Nanobody variants against a loop and helix surface of ribonuclease 3

How do you hold on to a protein surface where charged side chains and exposed backbone lie among a few hydrophobic residues? Water already satisfies the polar groups, so a binder has to repay the hydrogen bonds it displaces. That is our problem on the RNase III domain of ribonuclease 3 from Mycoplasma genitalium. Every structure and outcome here is a computed prediction, untested by experiment.

Here is the target: LATFLKNLDIFPNNWEFFEKAFIHASYINEHEDVSESYDRLEFLGDALIDFVVAKKLFELYPKYNEGLLTRTKIEIVKGENLNRIGMELKLGDFVKLSNGAELTENTVGDVLEALVGAIYEDMG

And here is the starting nanobody: EVQLVESGGGLVQPGGSLTLSCAASGFTVSDYYIAWYRQAPGKKRELVAGIYHNGNRLYADSVKGRFTISRDNAKNSVYLQMNSLRAEDTAVYYCAADNQKIQVNTEDFDYWGQGTLVTVSS

Co-folded model of the target and the binder:
Amino acid sequence: LATFLKNLDIFPNNWEFFEKAFIHASYINEHEDVSESYDRLEFLGDALIDFVVAKKLFELYPKYNEGLLTRTKIEIVKGENLNRIGMELKLGDFVKLSNGAELTENTVGDVLEALVGAIYEDMG
Amino acid sequence: EVQLVESGGGLVQPGGSLTLSCAASGFTVSDYYIAWYRQAPGKKRELVAGIYHNGNRLYADSVKGRFTISRDNAKNSVYLQMNSLRAEDTAVYYCAADNQKIQVNTEDFDYWGQGTLVTVSS
Repeated sequence: LATFLKNLDIFPNNWEFFEKAFIHASYINEHEDVSESYDRLEFLGDALIDFVVAKKLFELYPKYNEGLLTRTKIEIVKGENLNRIGMELKLGDFVKLSNGAELTENTVGDVLEALVGAIYEDMG
Repeated sequence: EVQLVESGGGLVQPGGSLTLSCAASGFTVSDYYIAWYRQAPGKKRELVAGIYHNGNRLYADSVKGRFTISRDNAKNSVYLQMNSLRAEDTAVYYCAADNQKIQVNTEDFDYWGQGTLVTVSS
């Protein structure tokens, strides 16, 4: 994980957020010392991605009306696209799961959102 | 020389089972993300299942619960156990390997096998 974050130019101040971003809810059931999964960070990361993309589109396309901005944003932030990005980054390689639990493409996208949430909470 | 060789395809009845094999040479399978993709006539190639370097397994929703991916490091091979087969599973199945490092570099590349045909028909 540390090597992965360094390769993205991410230098954590509080590693706890970044470790939590890769904890699947199934992992908590088998590990008494871990109380939280990535779910809350995912919630935060979803909102952050939406905001950052909207802000960038607003700045890049001053002549787009609200409808075109909205449609363009949806194509960028849709779950299919986030899943693809998470797969390309090989995020599933760092996810902590219960024994026998399995990933889906959506899980990989959820972890991407959680990572964005962790970056914000650590560097904010 | 890197090679991925798929085998085990064939004709099977609905509800039947097949095991596909992907034998790798030129690299160690446990160092790579290995995935099975399939392509039916007239359709886009789609992910079926994958196995990460750390052993985590990933499945498409359409096959979860019916297919199982596994890796045998001693044989340098990856397997796809396909159970409860349906007509919509008919496709050419490809094994693929991706050695992309966590750090993105300018010469990332995928390796693909030549495919093995699975036909599910009465």

We number each chain sequentially, without an antibody numbering scheme. At the start, the binder's CDR2 lies along the target's stretch from Met87 to Thr104. Binder Tyr33 in CDR1 and Asp98 in CDR3 meet target Lys90, while framework residues Leu47 and Lys64 touch target Glu105 and Thr104, respectively. Each round mutates the best design so far, the working design, and is compared with it.

Round 1. We mutate Tyr52 to His in CDR2, and computed binding goes down sharply. The tyrosine rests against target Lys90, Gly92, Asp93 and Leu103, whereas the histidine variant cannot be placed reliably. A smaller, more polar ring probably covers that patch poorly, and we keep tyrosine.

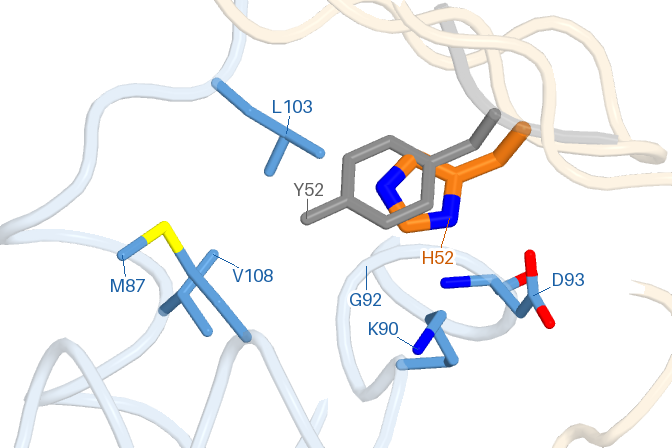
Tyr52 to His, with the old side chain gray, the new one orange, and target residues including Lys90, Asp93 and Leu103 blue. These views use one predicted model apiece and draw its polar contacts as dashes; the text goes by what most predictions agree on, which may be fewer bonds.

Round 2. With Ile102 to Val in CDR3, predicted binding is essentially unchanged. Isoleucine grazes target Thr3 and Asn7; valine grazes only Asn7, and binder Gln100 comes against target Asp93. The missing methyl group seems to matter little at this fringe. Isoleucine stays.

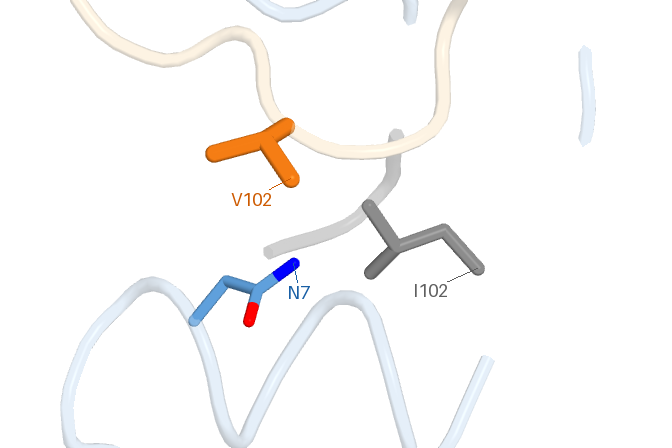
Ile102 to Val near target Asn7, with the old binder laid onto the new pose.

Round 3. Arg57 to Lys in CDR2 comes with Asp98 to Leu in CDR3, and the pair is predicted to impair binding severely. Arg57 touches target Glu102 and bonds backbone to backbone with Leu103, while Asp98 forms a salt bridge with target Lys90. The variant has no dependable placement and is dropped. Losing the salt bridge is a plausible cause, though this round alone cannot separate the mutations.

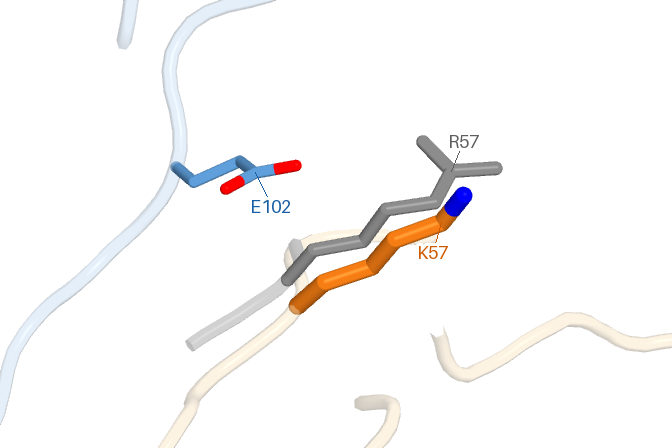
Arg57 to Lys beside target Glu102.

Round 4. Arg57 to His leaves computed binding about level. Contact with target Glu102 disappears, the backbone hydrogen bond to target Leu103 survives, and binder Gln100 meets target Lys90. This suggests that position 57 works mainly through its backbone. The working design keeps arginine.

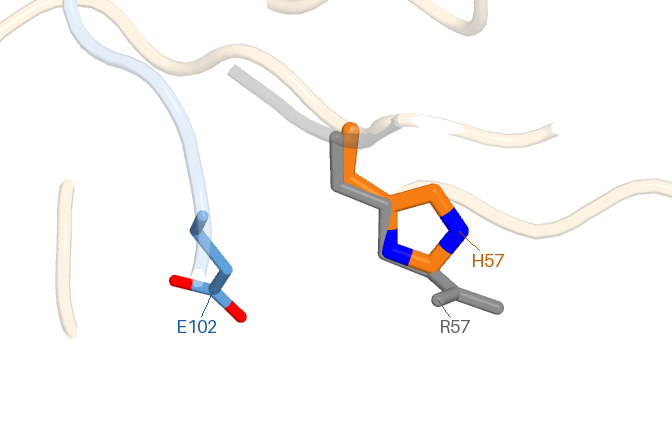
Arg57 to His beside target Glu102.

Round 5. In CDR1 we change Tyr33 to Asp, and the nanobody is predicted to bind far worse. The ring lies against target Lys90, so you might expect a negative charge to suit it, yet no trustworthy complex emerges. A short carboxylate apparently cannot replace a broad surface against the lysine's carbon chain. Tyrosine remains.

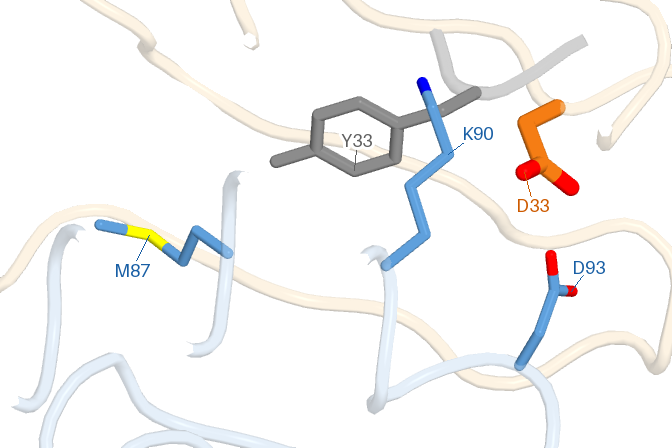
Tyr33 to Asp with target Met87, Lys90 and Asp93.

Round 6. Take Tyr52 to Leu together with His53 to Asp, both in CDR2: computed binding falls steeply. In the working design, Tyr52 covers the patch around target Gly92, and the backbone of His53 bonds to target Asp93. The variant's position is uncertain, and we set it aside. The lost ring, repulsion from Asp93, or both could be responsible.

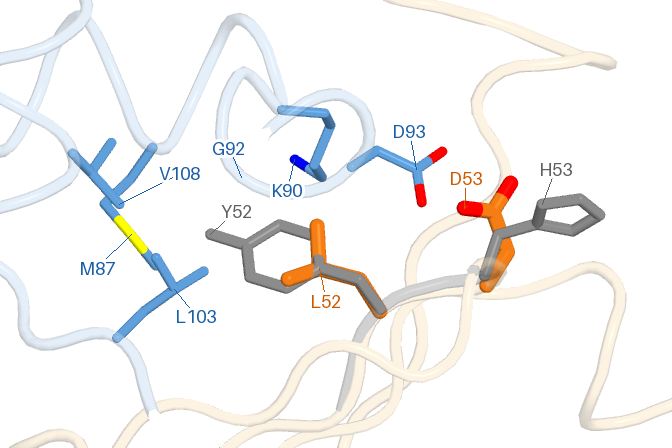
Tyr52 to Leu and His53 to Asp, laid onto the earlier design's pose, near target Lys90, Gly92, Asp93 and Leu103.

Round 7. Arg57 to Lys, now alone, makes no appreciable difference to predicted binding. Like histidine, lysine gives up target Glu102 and preserves the backbone bond to Leu103. That points to Asp98 to Leu as the likely source of the damage in round 3. We continue with arginine.

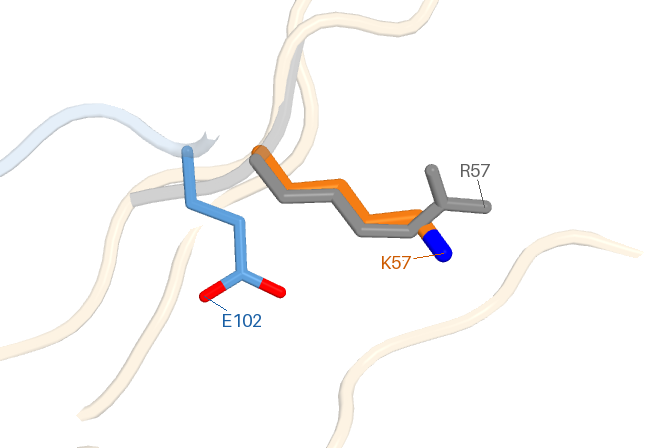
Arg57 to Lys, drawn with target Glu102.

Round 8. Mutating Asn56 to Asp in CDR2 is predicted to impair binding greatly. The asparagine hydrogen bonds to the backbone of target Gly92 and Val95, nestling against Leu97 and Leu103. With aspartate, no reliable arrangement is found. The shapes are similar, but aspartate lacks the amide's hydrogen bond donor and would probably bury a charge near backbone carbonyls. Asparagine stays.

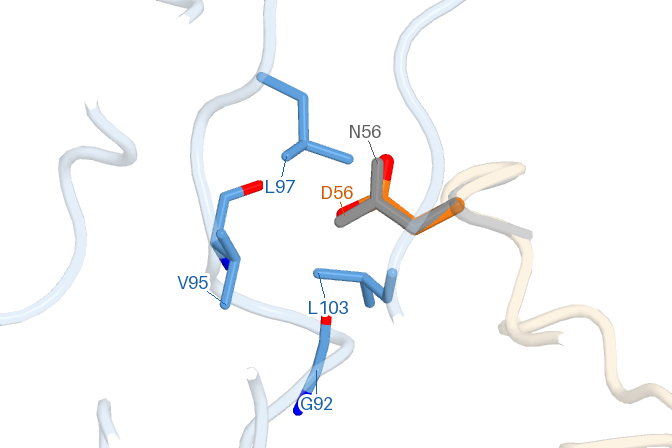
Asn56 to Asp, laid onto the earlier design's pose, among target Gly92, Val95, Leu97 and Leu103.

Round 9. We change Asn54 to Ser in CDR2, and computed binding goes up sharply. Asparagine already touches target Asp93, bonding to its backbone and, through the binder's backbone, to its side chain. Serine preserves all this and adds a hydrogen bond between the side chains. Its compact hydroxyl seems well placed for that carboxylate. This becomes the working design.

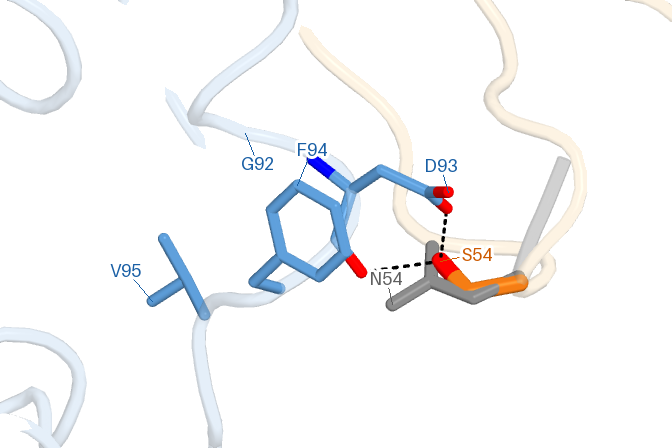
Asn54 to Ser with target Gly92, Asp93, Phe94 and Val95.

Round 10. A variant carrying Tyr52 to Gly and Ser54 to Arg is predicted to bind much worse. It removes both the ring that lies against target Lys90 and Leu103 and the hydroxyl that bonds to Asp93, and it cannot be positioned with confidence. Glycine may leave a hollow, and arginine may be too bulky despite its complementary charge. Neither is carried forward.

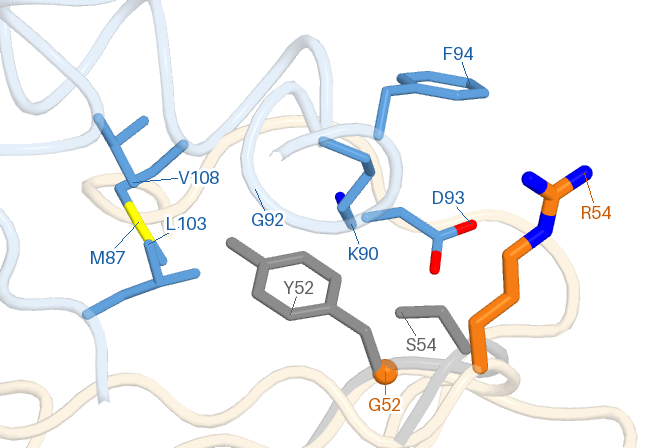
Tyr52 to Gly and Ser54 to Arg, laid onto the earlier design's pose, near target Lys90, Asp93 and Leu103.

Round 11. When Tyr33 to Lys in CDR1 joins Tyr59 to Asp in CDR2, computed binding goes down a long way. Tyr33 touches target Lys90, while Tyr59 touches Glu102 and shares a backbone bond with Leu103. The variant's contacts cannot be read reliably. Each mutation would bring like charges together, so either could contribute, and we keep neither.

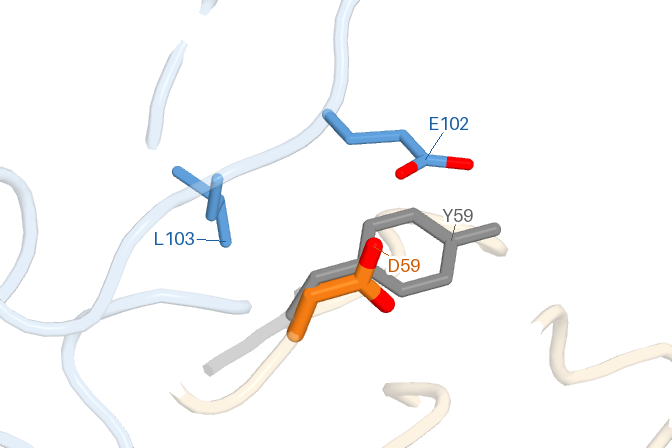
Tyr59 to Asp with target Glu102 and Leu103.

Round 12. Tyr59 to Ala in CDR2, with Thr106 to Leu in CDR3, is predicted to improve binding. Alanine loses contact with target Glu102 but retains the backbone bond to Leu103. Where threonine only brushes target Glu88, leucine lies against Arg84, Met87 and Glu88. Elsewhere, binder Arg57 gains a hydrogen bond to the backbone of target Gly100, and binder Ile102 leaves target Asn7. Leucine's nonpolar contact with the helix may explain the gain, but neither mutation is tested alone. Both enter the working design.

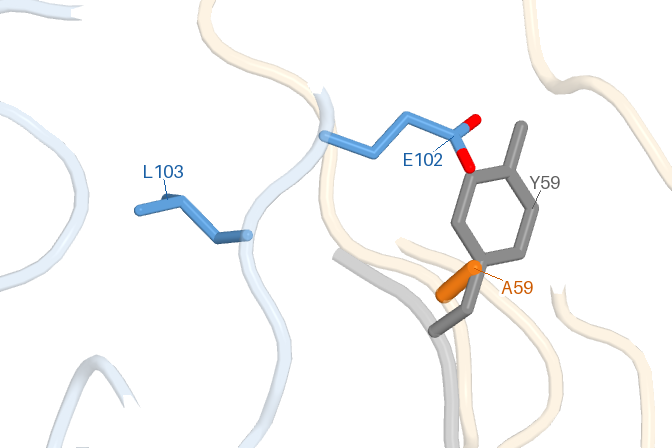
Tyr59 to Ala with target Glu102 and Leu103.

Round 13. After Ala59 to Phe, computed binding holds roughly steady. The ring restores contact with target Glu102, and the backbone bond to Leu103 persists. An aromatic side chain here therefore seems tolerated but unnecessary, and we stay with alanine.

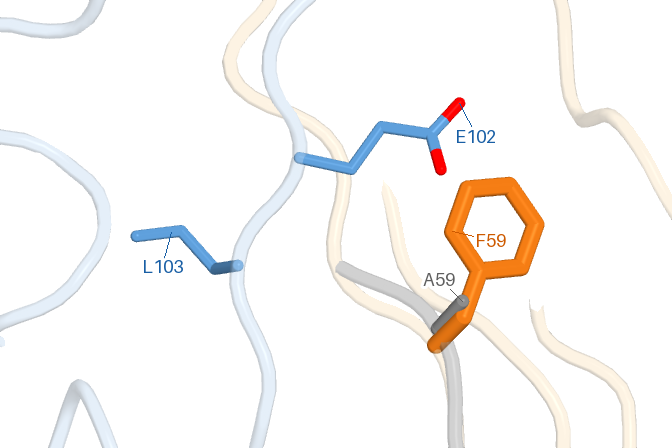
Ala59 to Phe beside target Glu102 and Leu103.

Round 14. We mutate Tyr33 to Glu, and the nanobody is predicted to bind worse. Glutamate trades the ring's contact with target Lys90 for a salt bridge, while binder Leu47 loses touch with target Glu105. So even an acid that reaches the lysine appears to offer less than the aromatic surface. Tyrosine is retained.

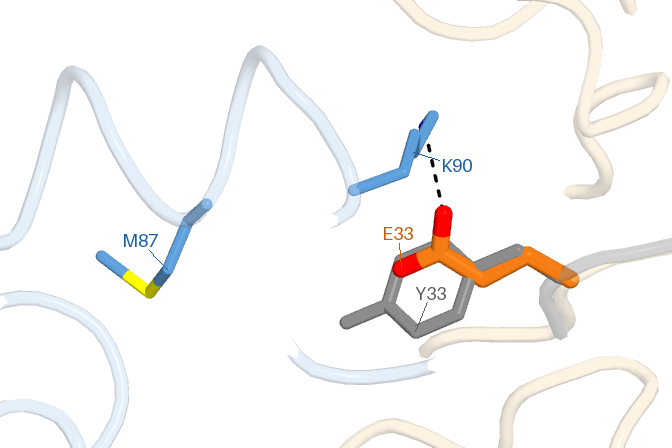
Tyr33 to Glu with target Met87 and Lys90.

Round 15. With Val104 to Ala in CDR3, computed binding goes up. Both side chains make only glancing contact with target Glu88, so their contacts do not explain the result. Alanine joins the working design.

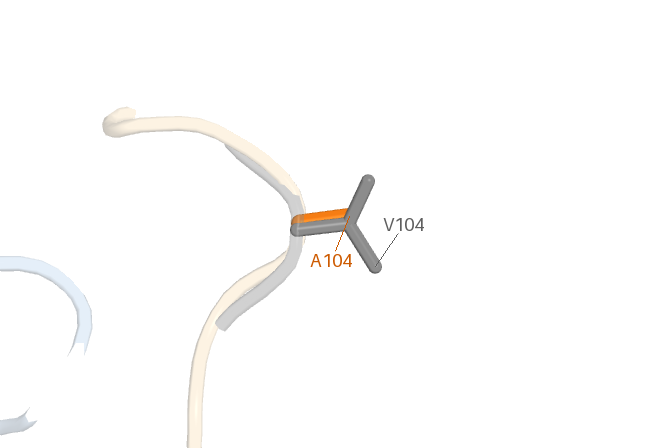
Val104 to Ala, with no target residue close enough to be drawn.

The best design of the series thus carries Asn54 to Ser, Tyr59 to Ala, Val104 to Ala and Thr106 to Leu. It is predicted to bind far better than the start, and its interface is modelled with confidence.

Here is its sequence: EVQLVESGGGLVQPGGSLTLSCAASGFTVSDYYIAWYRQAPGKKRELVAGIYHSGNRLAADSVKGRFTISRDNAKNSVYLQMNSLRAEDTAVYYCAADNQKIQANLEDFDYWGQGTLVTVSS

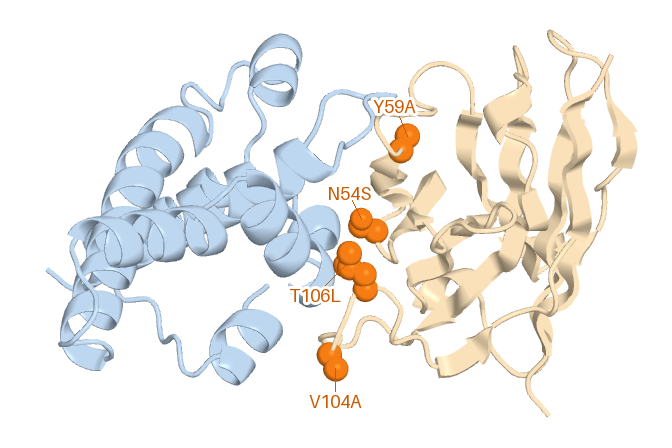
The whole final complex, with the target pale blue, the binder pale orange, and side chains that differ from the start as orange spheres.

So what does this target want from a binder? The predictions favor a CDR2 closely matched to the region around target Asp93: tyrosine at binder position 52, a small hydroxyl at 54, and a neutral amide at 56 to bond with the target's backbone. Around target Lys90, they favor tyrosine at binder position 33 and, by inference, an acid at 98.

Binder positions 57 and 59 hold target Leu103 through their backbones and accept several side chains. In CDR3, the predictions favor a small residue at 104 and, less certainly, leucine at 106 against the target's helix. In the final model, that loop also meets the target's Glu88 to Lys90 stretch and Asp93 through binder residues 100 to 103.

The predictions argue against giving up the tyrosines at 33 and 52, turning the amide at 56 into an acid and, on the weaker evidence of paired mutations, crowding position 54 or setting like charges side by side. In these models, an opposite charge nearby is not reason enough to replace a ring that already fits.